The target is a bacterial toxin, with this sequence: MIFEYDPDKNNTNKVKHGIDFEEAKLLWCDPMRLEIPAKNTDEPRFLVIGLIDEKHWSAVVTYRNKNIRIISVRRARKEEVGLYESI

The starting binder is a nanobody, numbered sequentially along its chain: QLQLVESGGGLVQPGGSLRLSCEASGFSLSRLAPGWYRQAPGKQRELVAFIRFRGRTRYADSVKGRFTISRDNAKNTVYLQMNSLRPEDTAIYYCAAYIFSSGRLDVYWGKGTPVTVSS

Computed backbone of the complex, before any changes:
Amino acid sequence: MIFEYDPDKNNTNKVKHGIDFEEAKLLWCDPMRLEIPAKNTDEPRFLVIGLIDEKHWSAVVTYRNKNIRIISVRRARKEEVGLYESI
Amino acid sequence: QLQLVESGGGLVQPGGSLRLSCEASGFSLSRLAPGWYRQAPGKQRELVAFIRFRGRTRYADSVKGRFTISRDNAKNTVYLQMNSLRPEDTAIYYCAAYIFSSGRLDVYWGKGTPVTVSS
């Protein structure tokens, strides 16, 4: 599994949301993680909801030739946690 | 604009089978995360089966081995094959689809199709 991201966004994400994209790779260690398609007009994006160290996180990503490009990561919203726990 | 329409519910004897269908319109099913939920009288709506977009299907423990969720993207339809039905499976079955839009998780529900399992 190969990850890619914009290094400047990685730094901004750490400051803004308390997690960088290296740490966010751990989201793919959650076998119960959810991948929800995003409604967009350009390249297909997905919301990935899962656990890292007992906390719920949500990542916006795209998949490119089997690579995972991380666009942003934040704490999961209430409704996103609700979906994750209902499954 | 997205609409989900269930069909295939009805009355069936214990041990019988039913196949539920959910046809999506206004949006491509291949761009959605679909699932089946059910709600029995006096109970909360519960997950039955869910298709993770890039993962394995998820089933409630109570239906594992008896129910199979599948999709046919060409027909824009998701299915629930229900075998070995029990009276406890009596419920209104709802098709649901999830999509992330404008920074939030959106869910769309069908009207439901009733299933009654009774002698």
């Amino acid at each position: 599994m190969i990850f890619e991201y914009d290094p400047d966004k990685n730094n901004t994400n750490k400051v803004k949301h308390g997690i960088d994209f290296e740490e966010a790779k751990l989201l793919w260690c959650d076998p119960m993680r959810l991948e929800i398609p995003a409604k967009n007009t350009d390249e297909p994006r997905f919301l990935v909801i899962g656990l890292i160290d007992e906390k719920h996180w949500s990542a916006v990503v795209t998949y490119r030739n089997k690579n995972i490009r991380i666009i942003s990561v934040r704490r999961a919203r209430k409704e996103e946690v609700g979906l994750y726990e209902s499954i | 604009q997205l609409q989900l329409v269930e069909s295939g519910g009805g009355l069936v004897q214990p041990g019988g089978s039913l196949r539920l269908s959910c046809e999506a319109s206004g949006f491509s099913l291949s761009r959605l995360a679909p699932g089946w939920y059910r709600q029995a009288p006096g109970k909360q709506r519960e997950l039955v089966a869910f298709i993770r977009f890039r993962g394995r299907t998820r089933y409630a423990d109570s239906v594992k081995g008896r129910f199979t969720i599948s999709r046919d993207n060409a027909k824009n339809t998701v299915y629930l094959q229900m075998n070995s039905l029990r009276p406890e499976d009596t419920a209104i079955y709802y098709c649901a689809a999830y999509i992330f839009s404008s920074g939030r998780l959106d869910v769309y529900w069908g009207k439901g199709t009733p299933v009654t399992v009774s002698s």

All structures and outcomes here are computed predictions, and none has been checked by experiment.

Step 1 is Gly103→Trp in the binder, which on this prediction would make binding weaker. Gly103 sits in the CDR3 loop and only grazes the target's Arg74 and Arg77. With tryptophan there, the binder cannot be placed reliably. The loop may need glycine's small size or its backbone freedom.

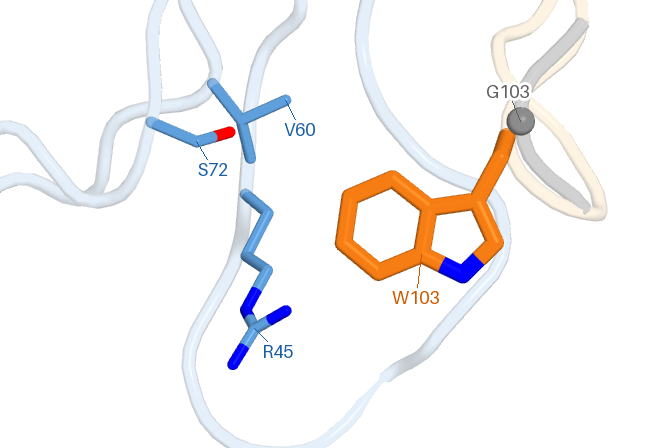
Gly103→Trp, with the old residue in gray, the new one in orange and target residues Arg45, Val60 and Ser72 in blue. These views use one predicted model apiece and draw its polar contacts as dashes; only those that persist from model to model count as bonds in the text.

Step 2 is Arg58→Lys + Phe100→Val + Ser101→Arg, and the predicted binding verdict is: worsened. In the starting binder, Arg58 of CDR2 lies against target Met32 and Ile87 and hydrogen-bonds to the latter's backbone. In CDR3, Phe100 pairs its backbone with target Pro37 and Lys39 and packs against Ala38, Leu47 and Val60, while its neighbor Ser101 touches that same lysine. The variant has no dependable pose, and the blame cannot be divided.

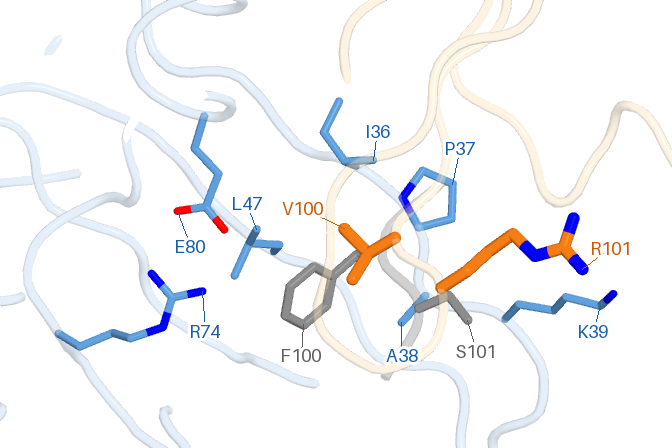
Phe100→Val + Ser101→Arg, among target residues including Pro37, Ala38, Lys39 and Leu47.

In step 3, the Ala33→Arg + Gly103→Asp + Leu105→Asn variant is expected to bind far more weakly than the best design so far, still the starting one. Binder Ala33 and Gly103 hardly reach the target, but Leu105 in CDR3 nestles among target Ile36, Glu79, Glu80 and Leu83. No clear pose emerges. Making that leucine polar is one plausible cause, though two charges arrive with it.

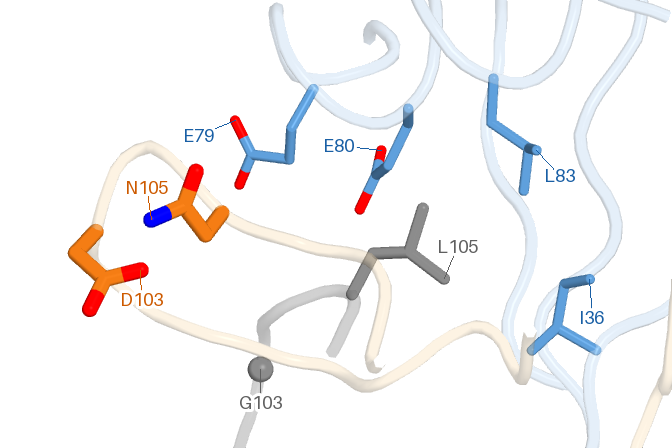
Leu105→Asn + Gly103→Asp, overlaid on the earlier pose with target Ile36, Glu79, Glu80 and Leu83.

Once Ser101→Glu is introduced in step 4, the modelled binder is neither tighter nor weaker. Glutamate keeps the contact with target Lys39 and adds a salt bridge to it, while binder Arg31 loses its hydrogen bond to the backbone of target Ala38. These changes may cancel, and exposed salt bridges often yield little because water competes for both charges. Serine stays.

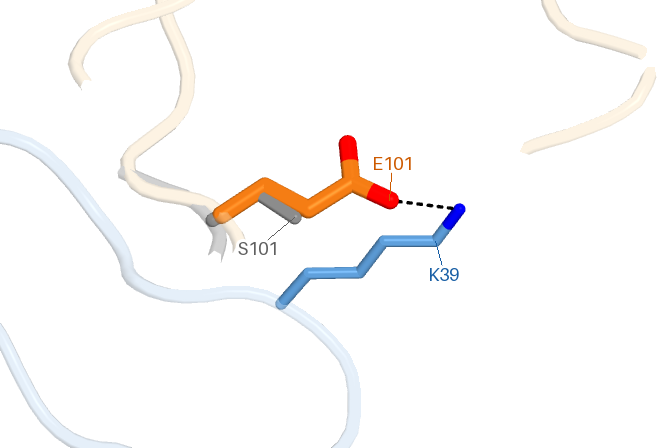
Ser101→Glu beside target Lys39.

Step 5, Leu32→Tyr + Arg58→Leu + Ile99→Asp, greatly weakens predicted affinity. Beforehand, binder Leu32 brushes target Pro37, and binder Ile99 rests on target Ala38 and Lys39. Leucine at 58 has no side-chain donor for the backbone of target Ile87, and aspartate at 99 puts charge into a packing contact. Either could hurt, but the variant's placement is too uncertain to tell.

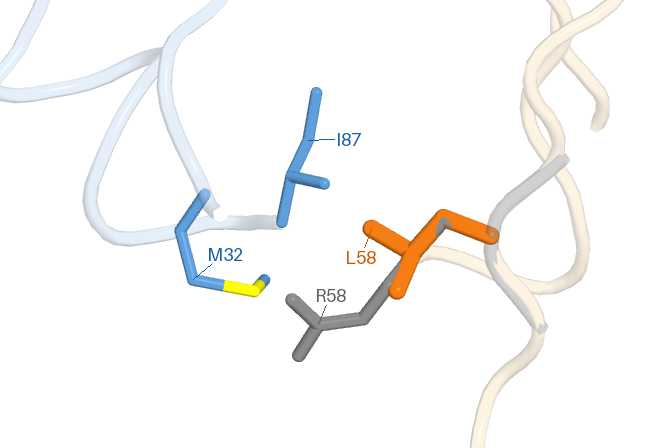
Arg58→Leu, overlaid on the earlier pose with target Met32 and Ile87.

Step 6 is Arg54→Thr, which on this prediction would leave binding about the same. The CDR2 arginine lies against target Glu35 and Tyr63, whereas threonine holds no lasting contact. Binder Arg31 also loses its bond to target Ala38. The contacts of Arg54 thus appear dispensable, but the mutation is not kept.

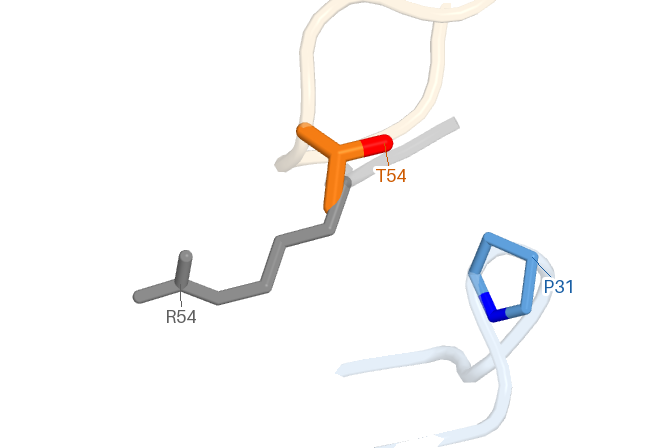
Arg54→Thr near target Pro31, with the old binder overlaid on the new pose.

Step 7 is Arg54→Ala, and the computed binding verdict is: improved. Alanine also gives up target Glu35 and Tyr63. Binder Arg31 moves its hydrogen bond from the backbone of target Ala38 to that of Asn40, and binder Phe53 leaves target Phe46. A smaller residue may let the loop settle differently, though the contacts do not clearly explain alanine's advantage over threonine. This becomes the best design so far.

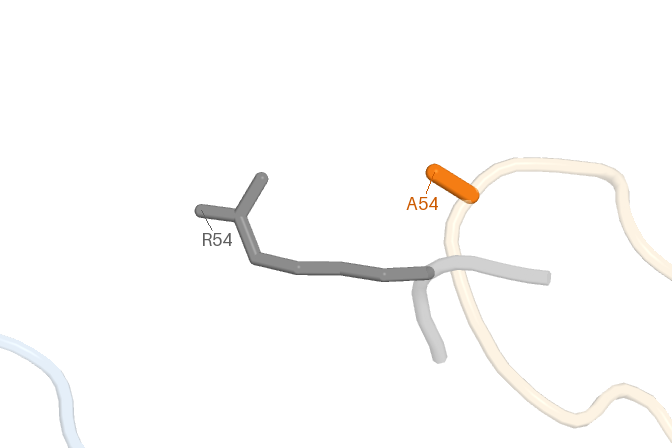
Arg54→Ala, with the old binder overlaid on the new pose.

In step 8, the Gly103→Val variant is expected to bind more weakly than the best design so far. Position 103 gains a backbone hydrogen bond to target Arg77, but binder Phe27 and Ser101 both come away from target Lys39. As with tryptophan, a side chain here may distort the loop.

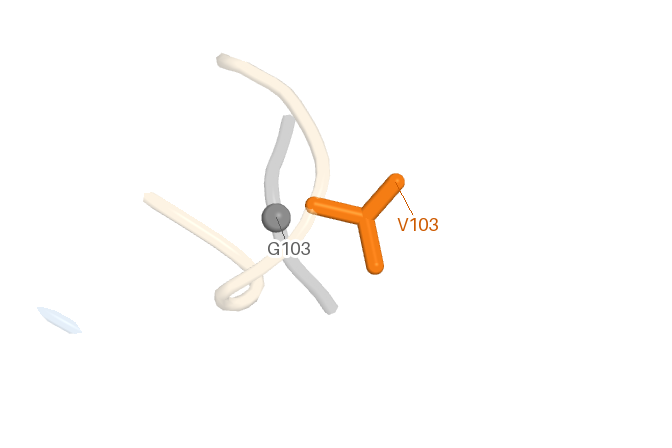
Gly103→Val in the binder.

Once Leu105→Lys is introduced in step 9, the nanobody becomes a far weaker binder in the prediction. Lysine might seem suited to target Glu79 and Glu80, yet leucine also packs against target Ile36 and Leu83, and the variant finds no reliable pose. The likely lesson is that this site needs nonpolar packing despite its acidic neighbors.

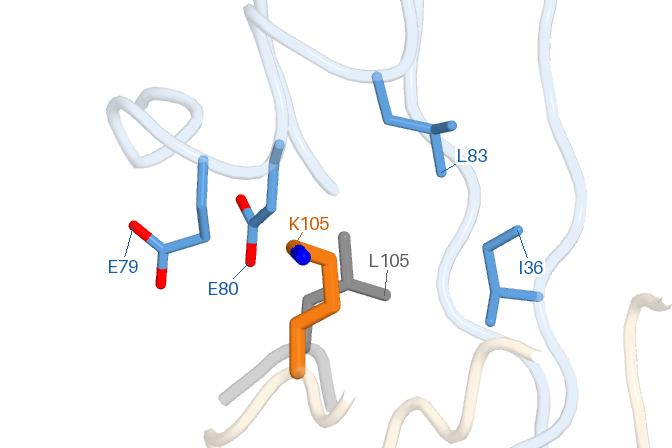
Leu105→Lys, overlaid on the earlier pose with target Ile36, Glu79, Glu80 and Leu83.

Step 10, Arg31→Leu + Phe50→Tyr + Phe53→Trp, lowers predicted affinity. In CDR1, position 31 trades its hydrogen bond to target Asn40 for a faint touch on Pro37. The enlarged CDR2 rings at 50 and 53 simply keep their target partners, Ile87 and Glu35 respectively. A new backbone bond from binder Gly103 to target Arg77 apparently does not compensate, and no single mutation can be blamed.

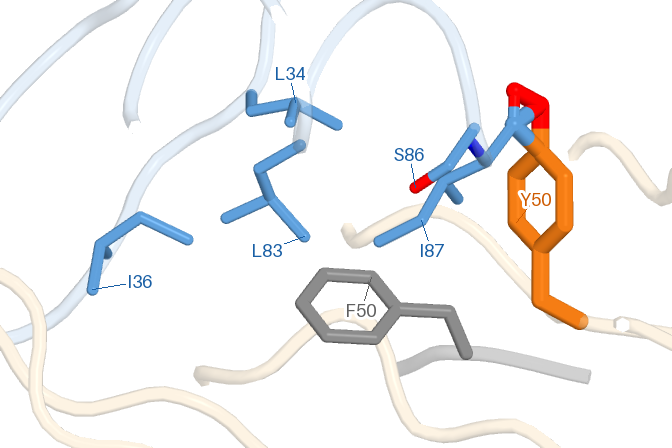
Phe50→Tyr with target Leu34, Ile36, Leu83, Ser86 and Ile87.

Step 11 is Arg31→Asn + Phe50→Tyr + Tyr98→Val, which on this prediction would make binding weaker. The bond to target Asn40 goes again, and binder Tyr50 stays on target Ile87. In CDR3, position 98 shifts from target Leu83 to Ile36, which binder Leu105 no longer contacts. There are gains too, including backbone bonds to target Arg77 and Glu79. Phe50→Tyr is shared with step 10, making it a suspect, but it is not isolated.

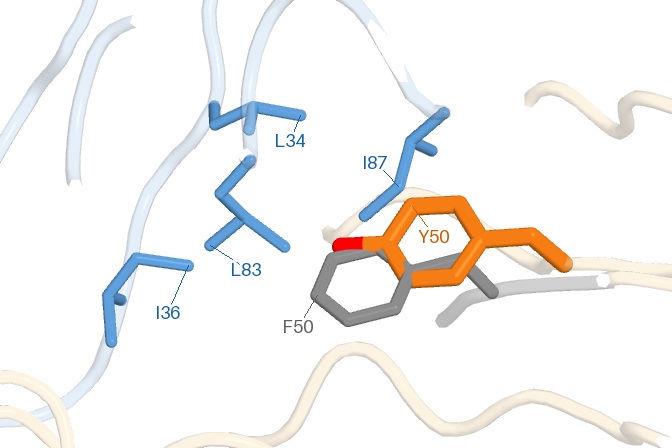
Phe50→Tyr with target Leu34, Ile36, Leu83 and Ile87.

Step 12 is Phe100→Tyr, and the predicted binding verdict is: steady. Tyrosine preserves the backbone pairing with target Pro37 and Lys39 and the packing on Ala38 and Leu47, and adds a hydrogen bond to target Arg74. That bond may only repay the cost of taking the hydroxyl out of water. Phenylalanine stays.

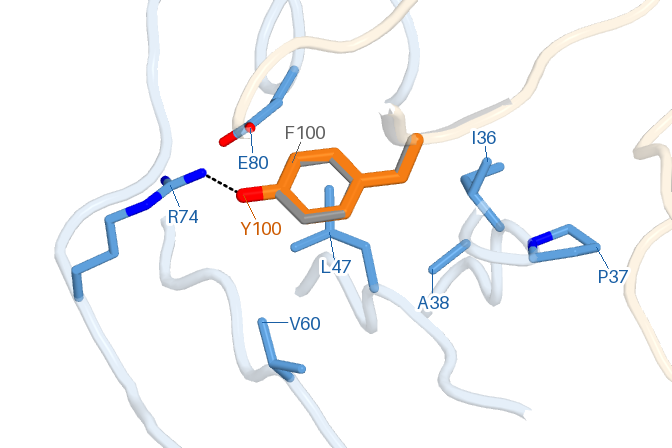
Phe100→Tyr among target residues including Pro37, Ala38, Leu47 and Arg74.

In step 13, the Phe100→Leu variant is expected to bind far more weakly than the best design so far. Leucine is hydrophobic too, yet the complex no longer has a trustworthy arrangement. Since tyrosine is tolerated, the surface around target Ala38 and Leu47 probably calls for a large, flat aromatic ring.

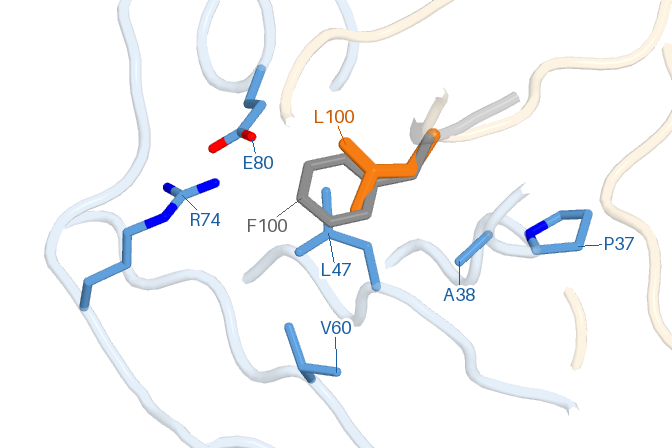
Phe100→Leu among target residues including Ala38, Leu47 and Val60.

Once Arg52→Asp is introduced in step 14, the nanobody becomes a far tighter binder in the prediction. The CDR2 arginine hydrogen-bonds to the backbone of target Pro31 and leans on Leu34. Aspartate instead packs against target Glu35 and bonds to its backbone. Binder Phe53 now pairs backbone to backbone with that glutamate and touches target Pro37, while binder Phe50 gains target Leu34. The shorter side chain seems to let CDR2 close onto the target strand. This is now the best design so far.

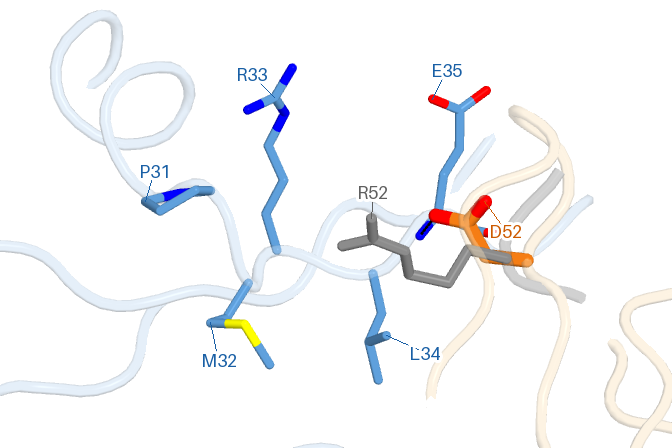
Arg52→Asp alongside target Pro31 through Glu35.

Step 15, Arg31→Asp + Phe53→Gly + Arg56→Ser, improves predicted affinity. Binder Arg56 sits close to target Arg33, so serine, which makes no steady contact, plausibly relieves charge repulsion. Gly53 sheds the ring's packing on target Glu35, Pro37 and Phe46 but keeps the backbone pairing. Position 31 gives up a hydrogen bond, in this pose to target Ala38. The credit cannot be assigned, and all three mutations are carried forward.

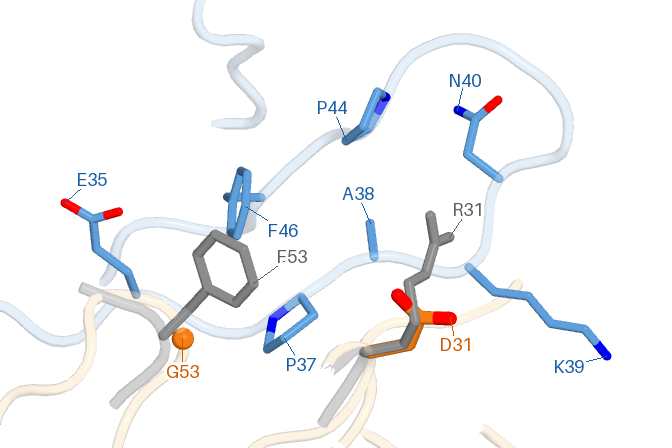
Phe53→Gly + Arg31→Asp, with target residues including Glu35, Pro37, Ala38 and Phe46.

Step 16 is Gly53→Ile, which on this prediction would make binding weaker. Isoleucine keeps the backbone bond and restores packing on target Glu35, Pro37 and Phe46, so the contacts do not explain the loss. Perhaps a β-branched residue strains a loop shape that glycine adopts easily.

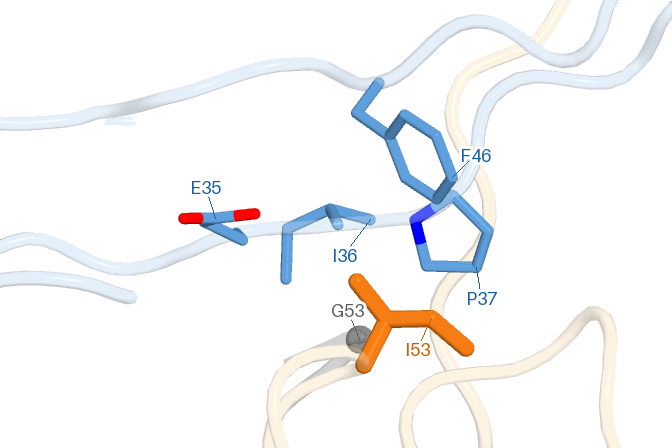
Gly53→Ile with target Glu35, Ile36, Pro37 and Phe46.

Step 17 is Phe27→Lys + Ala33→Gly + Gly103→Leu, and the computed binding verdict is: much worsened. The two CDR1 positions have little target contact before or after. Binder Leu103 gains a backbone bond to target Arg77, while binder Phe50 loses target Leu83. The result fits the other replacements of Gly103, although the CDR1 mutations may contribute.

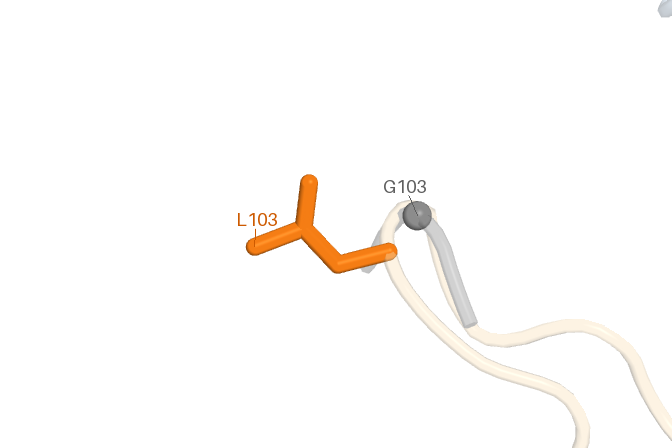
Gly103→Leu in the binder.

In step 18, the Phe50→Trp variant is expected to bind far more weakly than the best design so far. Phenylalanine lies on target Leu34, Ile36 and Leu83. Tryptophan keeps the first two but exchanges Leu83 for Ile87, and the binder's framework Leu47 loses target Ser86. The larger ring probably fits this hydrophobic patch less well.

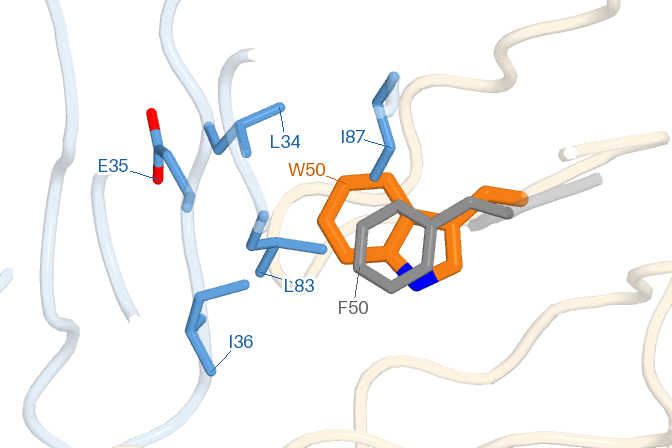
Phe50→Trp with target residues including Leu34, Ile36, Leu83 and Ile87.

Once Phe27→Ser + Leu32→Val + Ser101→Ala is introduced in step 19, the modelled binder is neither tighter nor weaker. Position 27 loses a glancing contact with target Lys39, position 32 still skims target Pro37, and Ala101 of the binder rests more fully on that lysine. These positions appear peripheral, and the mutations are not kept.

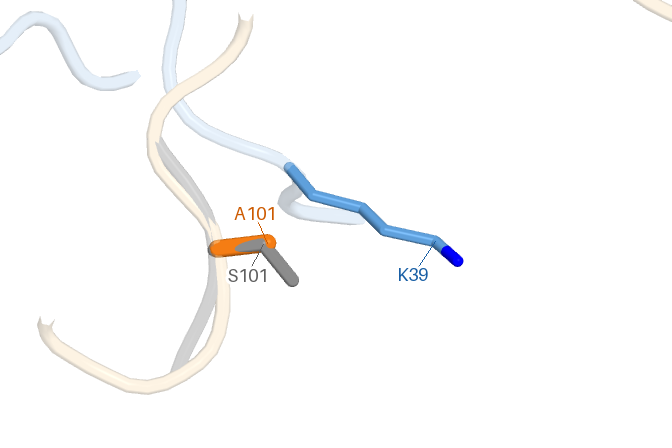
Ser101→Ala beside target Lys39.

The best design overall comes from step 15 and carries Arg31→Asp + Arg52→Asp + Phe53→Gly + Arg54→Ala + Arg56→Ser. It is predicted to bind far better than the start, with a confidently modelled interface.

Its sequence is: QLQLVESGGGLVQPGGSLRLSCEASGFSLSDLAPGWYRQAPGKQRELVAFIDGAGSTRYADSVKGRFTISRDNAKNTVYLQMNSLRPEDTAIYYCAAYIFSSGRLDVYWGKGTPVTVSS

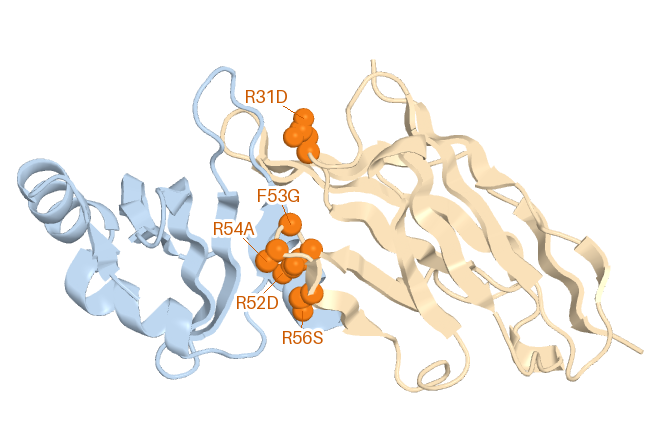
The final complex, with the target in pale blue, the binder in pale orange and side chains that differ from the start as orange spheres.

The predictions favor a binder that follows the target's backbone from Met32 to Lys39. In CDR2, Asp52 and Gly53 hydrogen-bond to the backbone of target Glu35, and binder Arg58 to that of target Met32 and Arg33. Small residues suit this loop: aspartate over arginine at 52, glycine over isoleucine at 53, alanine at 54 and, less certainly, serine at 56, near the target's positive Arg33.

They also favor closely fitted nonpolar packing. Binder position 100 wants phenylalanine or tyrosine against target Ala38 and Leu47, with its backbone paired to target Pro37 and Lys39. Phenylalanine at 50 and leucine at 105 cover target Ile36 and Leu83, supported by the binder's Tyr98 and, at the target's C-terminus, its framework Leu47.

The changes to avoid, on these predictions, are a charged or polar residue at binder position 105, loss of the ring at 100, a bulkier ring at 50 and a side chain in place of Gly103. An added hydrogen bond or salt bridge is not enough on its own: fit appears to matter more.